The target was archaeal 30S ribosomal protein S9: MASKKKGISTKGKKKEAKARATITAGKGVVRINSRSIETIPQEYIRQFIREPIDLCPHISQQVDIEVDAMGGGFVGQAVAARSAIAKALIEYAHDERLKKKFLAYDRLLLVDDPRRVEPKKPLGTKARKRKQLSKR

The starting binder was this nanobody, numbered sequentially along its chain: QVQLQESGGGLVEAGGSLRLSCLGSGLTSSIKVMGWFRQAPGKEREFVASIRMIDGGTNYADSVKGRFTISRDNAKNTVYLQMSSLKPEDTAVYYCAGRLSVYEIVWGQGTQVTVSS

In silico complex, binder last:
């Protein structure tokens, strides 16, 4: 490819996980670390990563996206890859309406969340009914 | 805070139909995806169906495509799973789930569906 730096490269991150997506004209193939995302066995995670792709099928069917993901855990890499893909689609399309659609759906597609995320205390628990005076 | 409450489970003959409902309460506008999972005895919990709240896009597990339909009624804060052509292998506890973020999934209590032969 003559201007391979012309290939659009974007980054996503979640805590220690990082991802870089490179987007070029293609046939709708998306890979993470050289494996097609369609081979991810956890359907929930596969669908999560696919969200930016599924929100703009007319663009995503005409591109190939290669993602290099590293660091963090499996879920963190999924978040980072999803963000990198979303940013790559925006840059490739140069479409402000698509950007607004992504932000309206989920800000984390385009805006990195620097905070660490921990599971909340057990669901429906009363263990957190502390008095206002303590403000913990 | 989001809470989910399932209903509609029960015993049904093979070939029959059931409709599960999932009523959301609290900050339900924060839910990006609503869906259904199921867990049969001795098996891992598995995905059944989901609906993306912004545009209504749906996804189904291969094992239920053509037999189950997920839908929503925004006026009632309710998501439905219409199950038809039920088979004994559909017997499971069905859980409603709402994804607020990748790390934050709210689960319902589960409702038993039993399909007799």
């Amino acid at each position: 490819m003559a201007s391979k730096k012309k290939g659009i490269s974007t980054k996503g991150k979640k805590k220690e996980a990082k991802a870089r997506a490179t987007i070029t004209a293609g046939k709708g193939v998306v890979r993470i670390n050289s494996r097609s995302i369609e081979t991810i066995p956890q359907e929930y995670i596969r669908q999560f990563i696919r969200e930016p792709i599924d929100l703009c099928p007319h663009i995503s069917q005409q591109v190939d996206i290669e993602v290099d993901a590293m660091g963090g855990g499996f879920v963190g890499q999924a978040v980072a890859a999803r963000s990198a893909i979303a940013k790559a689609l925006i840059e490739y399309a140069h479409d402000e309406r698509l950007k607004k659609k992504f932000l309206a759906y989920d800000r984390l597609l385009l805006v990195d969340d620097p905070r660490r995320v921990e599971p909340k205390k057990p669901l429906g628990t009363k263990a957190r009914k502390r008095k206002q005076l303590s403000k913990r | 805070q989001v809470q989910l409450q399932e209903s509609g489970g029960g015993l049904v003959e093979a070939g029959g139909s059931l409709r599960l409902s999932c009523l959301g309460s609290g900050l339900t506008s924060s839910i990006k995806v609503m869906g259904w999972f199921r867990q049969a005895p001795g098996k891992e919990r598995e995905f059944v169906a989901s609906i993306r709240m912004i545009d209504g896009g749906t996804n189904y597990a291969d094992s239920v495509k053509g037999r189950f339909t997920i839908s929503r009624d925004n006026a009632k804060n309710t998501v439905y799973l219409q199950m038809s052509s039920l088979k004994p292998e559909d017997t499971a506890v069905y859980y409603c789930a709402g994804r607020l973020s990748v790390y934050e999934i709210v689960w319902g209590q589960g409702t038993q569906v039993t399909v007799s032969s």

Every structure and binding outcome here was computed rather than measured.

## Mutant 1: position 52

The first mutation was arginine 52 to asparagine, in the binder's CDR2, where the arginine lay against target Leu55 and Tyr105. Given this mutation, the binder was predicted to bind far worse. No reliable pose emerged, perhaps because asparagine lacked arginine's reach and charge.

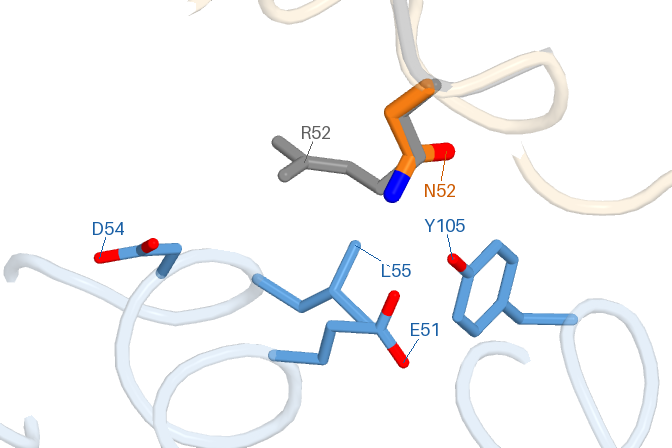
Arginine 52 (gray) to asparagine (orange), overlaid on the earlier pose, with target Glu51, Asp54, Leu55 and Tyr105 (blue). These views use one predicted model apiece and draw its polar contacts as dashes; only those that persist from model to model count as bonds in the text.

## Mutant 2: position 59

Asparagine 59 to glycine removed a CDR2 side chain that touched target Gln47. Predicted affinity was severely compromised, and the binder could not be placed confidently. Losing that polar contact or loosening the backbone may have been responsible.

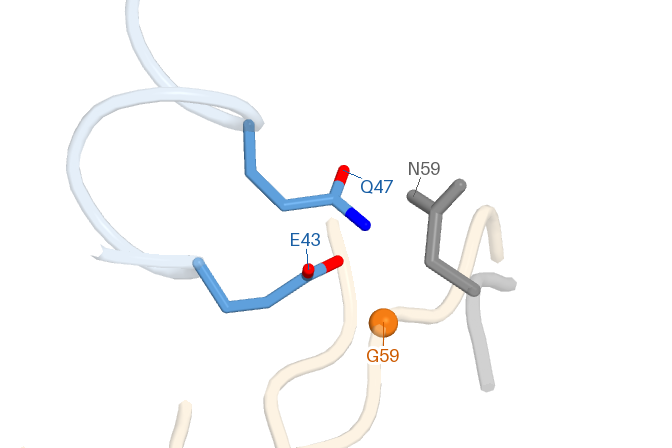
Asparagine 59 to glycine, with target Glu43 and Gln47.

## Mutant 3: position 103

In CDR3, tyrosine 103 to glutamine replaced a ring resting on target Lys14 and Val75. The modelled mutant engaged the target about as strongly as the current lead, still the starting binder, and was not kept. Gln103 retained only Val75 as the pose shifted. New contacts elsewhere, including binder Phe37 against target Tyr44, may have compensated.

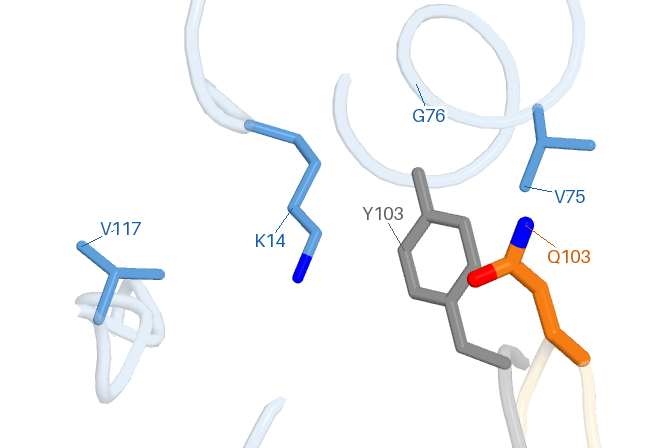
Tyrosine 103 to glutamine, with target Lys14, Val75, Gly76 and Val117.

## Mutant 4: position 54

Isoleucine 54 to tryptophan enlarged a CDR2 residue that contacted target Ala104 and Tyr105. The predicted effect on binding was positive, and this became the current lead.

Trp54 kept Tyr105, while a shift in pose brought binder Val33, Phe37 and the Gly35 backbone onto target Tyr44. Some contacts disappeared, including binder Arg99's hydrogen bond to target Tyr105. The gain plausibly came from a broad ring suiting aromatic Tyr105, from better seating around Tyr44, or both.

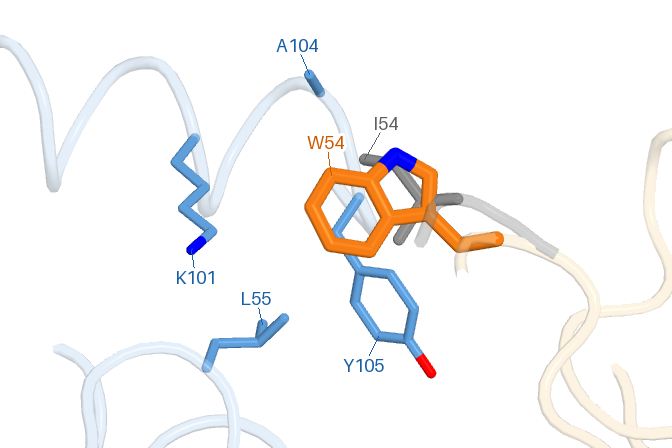
Isoleucine 54 to tryptophan, with target Leu55, Lys101, Ala104 and Tyr105.

## Mutant 5: position 97

Alanine 97 to isoleucine altered a CDR3 residue whose backbone hydrogen-bonded to target Tyr44. The resulting binder was a far weaker predicted hit than the current lead, with no dependable pose. The branched side chain probably crowded the space around Tyr44.

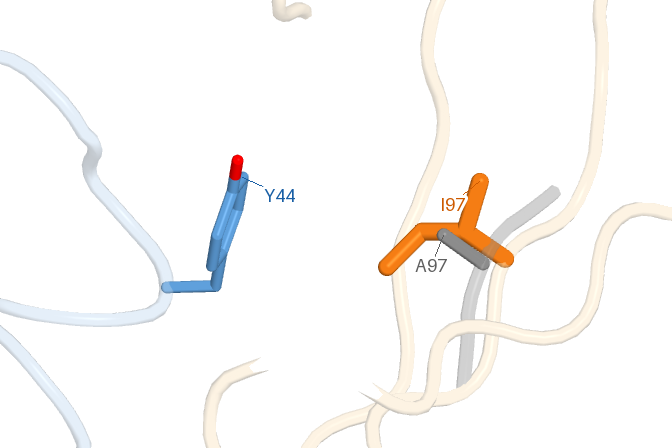
Alanine 97 to isoleucine, with target Tyr44.

## Mutant 6: position 103

Next came tyrosine 103 to isoleucine. In the current lead, this tyrosine touched target Tyr44, Ile45, Phe48 and Val75. With isoleucine, the binder was expected to bind worse. Ile103 traded Tyr44 for target Val79, and binder Phe47 also lost Tyr44, suggesting that hydrophobicity alone was not enough here.

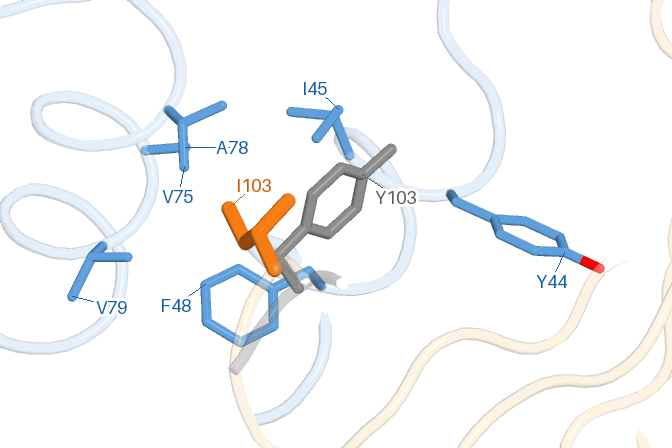
Tyrosine 103 to isoleucine, with target Tyr44, Ile45, Phe48, Val75 and Val79.

## Mutant 7: position 99

Arginine 99 to glycine deleted a CDR3 side chain that lay along target Tyr44 and Phe48 and formed a salt bridge with Glu51, close to the like charge of target Arg82. Computed affinity fell sharply, and no convincing pose remained. Losing the packing and salt bridge apparently outweighed any relief from repulsion.

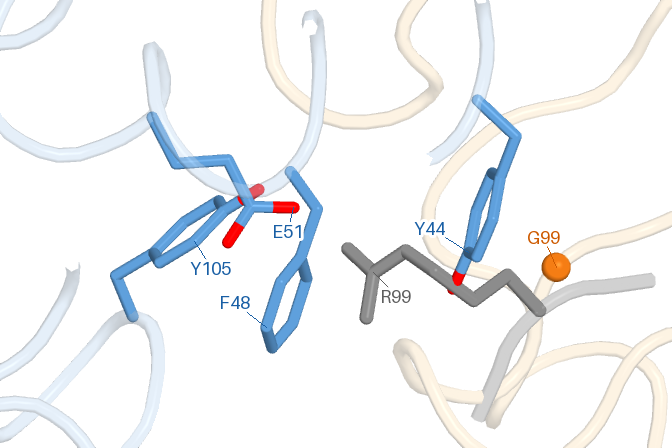
Arginine 99 to glycine, with target Tyr44, Phe48, Glu51 and Tyr105.

## Mutant 8: position 33

Valine 33 to leucine lengthened a CDR1 residue touching target Tyr44. This mutant was predicted to engage more strongly than the current lead and replaced it, carrying both Leu33 and Trp54 forward.

Leu33 reached target Gln47 as well as Tyr44. The pose shifted, so that binder Arg52 leaned on target Asp54, binder Val102 met target Phe48, and binder Arg99 hydrogen-bonded to the Tyr44 backbone. Leucine's extra reach seemed to improve the overall fit, despite losses such as binder Ser50's hydrogen bond to Gln47.

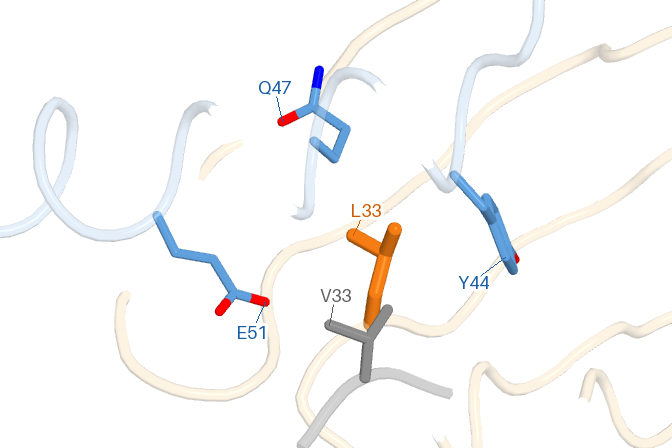
Valine 33 to leucine, with target Tyr44, Gln47 and Glu51.

## Mutant 9: position 103

Tyrosine 103 to phenylalanine took the hydroxyl off a ring that now sat against target Lys14 and Val75 again. The modelled effect on binding was negative. Phe103 settled among target Tyr44, Ile45, Phe48 and Val75, and the shifted binder lost the contacts just gained by its Arg52, Arg99 and Val102. Since glutamine had been tolerated and isoleucine had not, a polar tip may have mattered, although each was tested in a different lead.

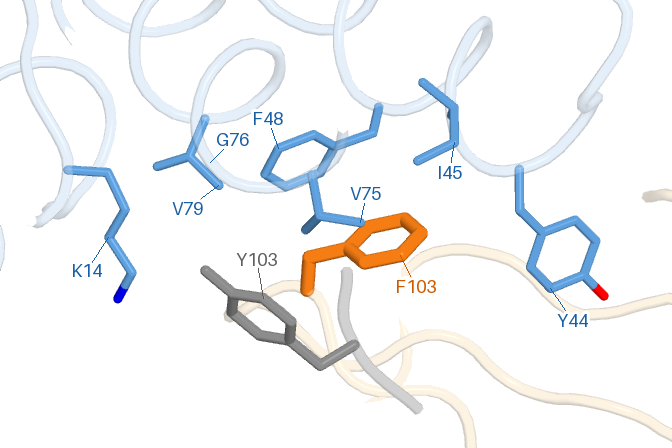
Tyrosine 103 to phenylalanine, with target Lys14, Tyr44, Ile45, Phe48 and Val75.

## Mutant 10: position 54

Tryptophan 54 to isoleucine restored the original residue where the ring now spanned target Asp54, Leu55 and Tyr105. This binder was a much weaker computed hit than the current lead. Ile54 reached only Tyr105, the pose moved, and binder Arg99 lost its hydrogen bond to target Tyr44. The benefit of binder Leu33 thus appeared to depend on the tryptophan.

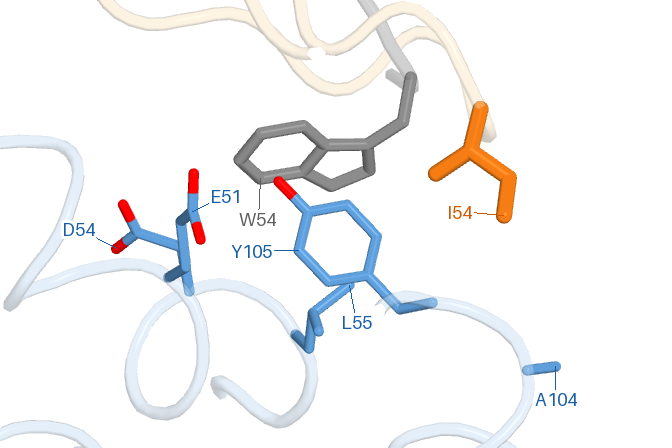
Tryptophan 54 to isoleucine, with target Asp54, Leu55 and Tyr105.

## Mutant 11: position 54

Tryptophan 54 to leucine put a different aliphatic shape in place of the ring touching target Asp54, Leu55 and Tyr105. Given leucine, the binder was predicted to bind far worse, and no trustworthy pose was found. Like isoleucine, leucine probably offered too little surface to cover this patch.

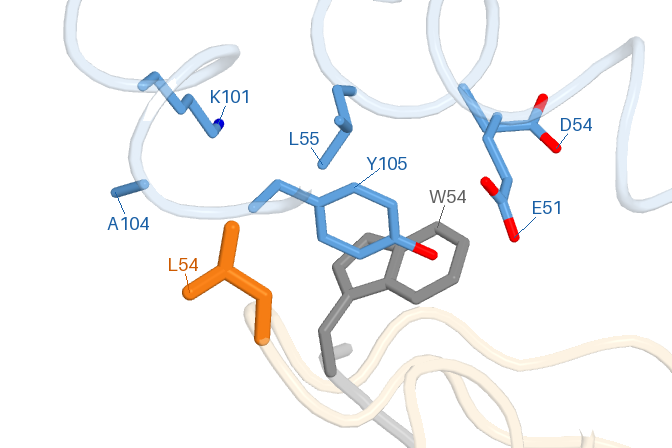
Tryptophan 54 to leucine, with target Asp54, Leu55, Lys101 and Tyr105.

## Mutant 12: position 102

Valine 102 to methionine changed a CDR3 residue nestled against target Phe48 and Val75. Introducing it greatly reduced predicted affinity. Met102 kept Phe48 but exchanged Val75 for target Val79, and binder Arg99 lost its hydrogen bond to the target's Tyr44 backbone. A long, flexible chain likely fitted this hydrophobic spot less well than compact valine.

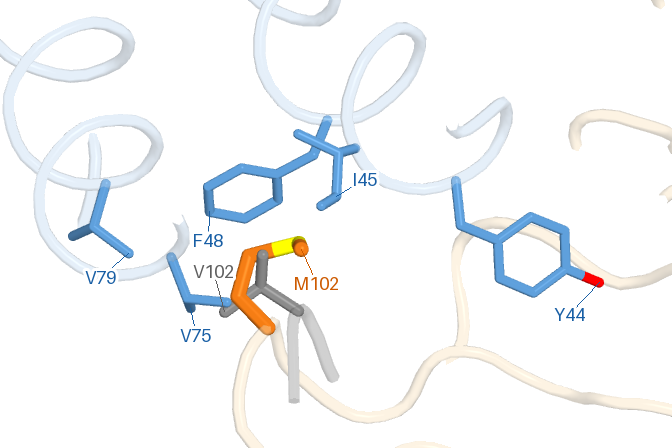
Valine 102 to methionine, with target Tyr44, Phe48, Val75 and Val79.

## Mutant 13: position 98

Glycine 98 to aspartate added a charged side chain where CDR3 only grazed target Tyr44. The modelled mutant engaged far less strongly than the current lead and had no clear pose. The added bulk or charge may have disturbed the loop between binder Ala97 and Arg99.

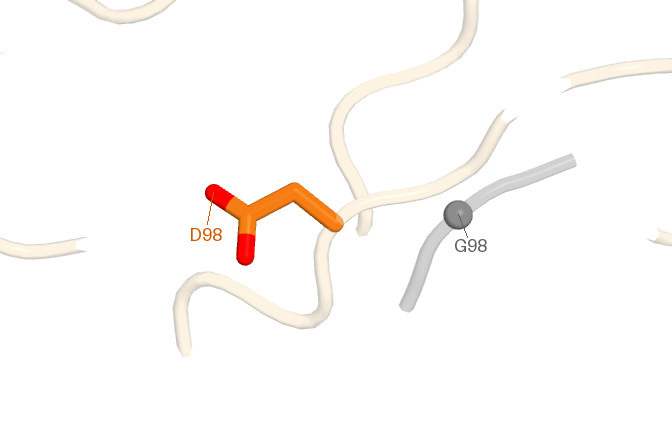
Glycine 98 to aspartate, with no target residue near enough to draw.

## Mutant 14: position 98

Glycine 98 to alanine added just a methyl group at the same glancing contact with target Tyr44. The predicted effect was negative, though milder than with aspartate. Ala98 made no consistent target contact, so the contacts explained little. The loop may have needed glycine's small size or backbone freedom.

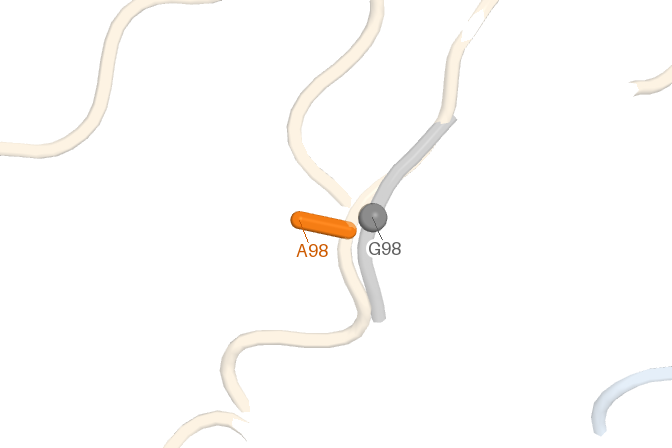
Glycine 98 to alanine, with no target residue near enough to draw.

## Mutant 15: position 52

Arginine 52 to phenylalanine replaced a residue that by now both rested on target Asp54 and formed a salt bridge with it. The binder with phenylalanine was a far weaker predicted hit than the current lead, and its placement was uncertain. Together with the asparagine result, this suggested a need for a long, positive side chain.

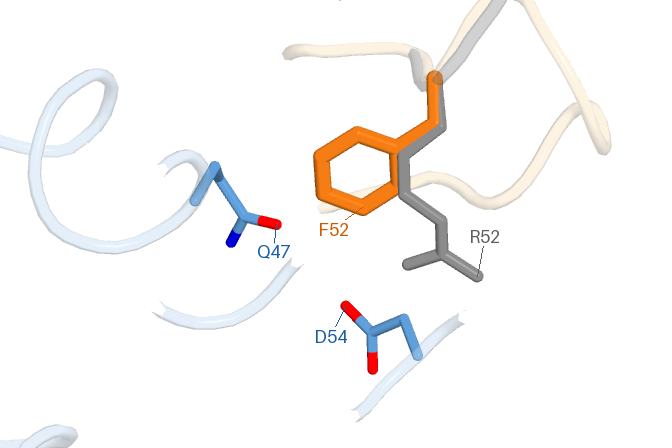
Arginine 52 to phenylalanine, overlaid on the earlier pose, with target Gln47 and Asp54.

## Mutant 16: position 99

Arginine 99 to phenylalanine swapped out the residue that paired with target Glu51, lay against Tyr44 and Phe48, and hydrogen-bonded to the Tyr44 backbone. With this mutation, the binder was expected to bind far worse. No credible pose emerged. A ring could in principle pack against those aromatics, so the result pointed to arginine's charge and hydrogen bonding, which glycine had also lacked.

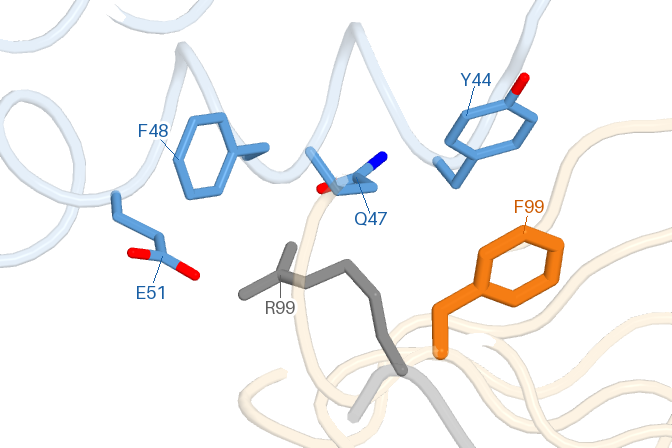
Arginine 99 to phenylalanine, with target Tyr44, Gln47, Phe48 and Glu51.

## Mutant 17: position 106

Valine 106 to serine changed a CDR3 residue with no stable target contact. Predicted affinity was roughly conserved, and the current lead stayed. Ser106 formed no lasting contact either, which probably explained the tolerance.

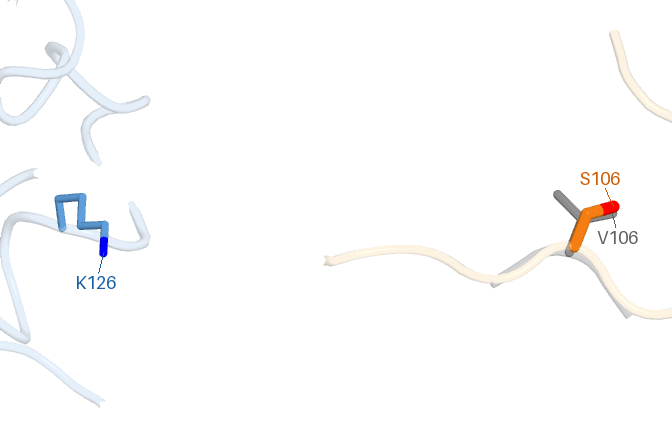
Valine 106 to serine, with target Lys126.

## What the predictions favored

The best design combined isoleucine 54 to tryptophan with valine 33 to leucine: QVQLQESGGGLVEAGGSLRLSCLGSGLTSSIKLMGWFRQAPGKEREFVASIRMWDGGTNYADSVKGRFTISRDNAKNTVYLQMSSLKPEDTAVYYCAGRLSVYEIVWGQGTQVTVSS

It was predicted to bind far better than the starting nanobody, with moderate confidence in the modelled interface.

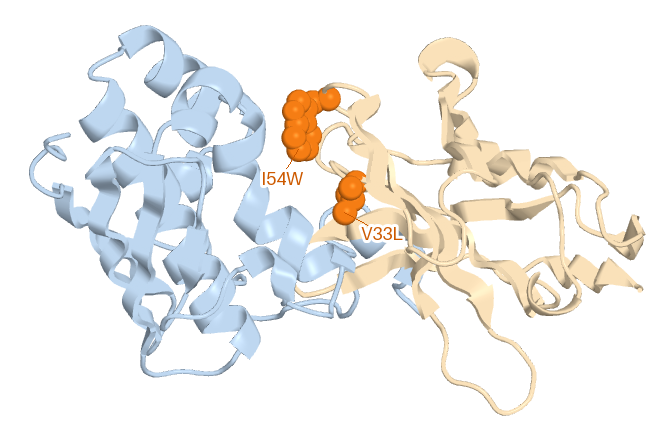
The final complex, with the target pale blue, the binder pale orange, and binder Leu33 and Trp54 as orange spheres.

The predictions favored a binder that closely surrounded the target's helical Tyr44, using Leu33, Phe37, Ile105 and backbone hydrogen bonds from Gly35 and Ala97. They also favored a broad aromatic at binder position 54, covering target Asp54, Leu55 and Tyr105, and arginines at 52 and 99, paired with target Asp54 and Glu51 respectively. Compact Val102 suited target Phe48 and Val75, while binder position 103 seemed to prefer a polar tip, as in tyrosine or glutamine.

The changes to avoid in the binder, by the same predictions, were replacing either arginine, shrinking Trp54, cutting Asn59 back to glycine, adding bulk at 97, 98 or 102, and making 103 purely hydrophobic.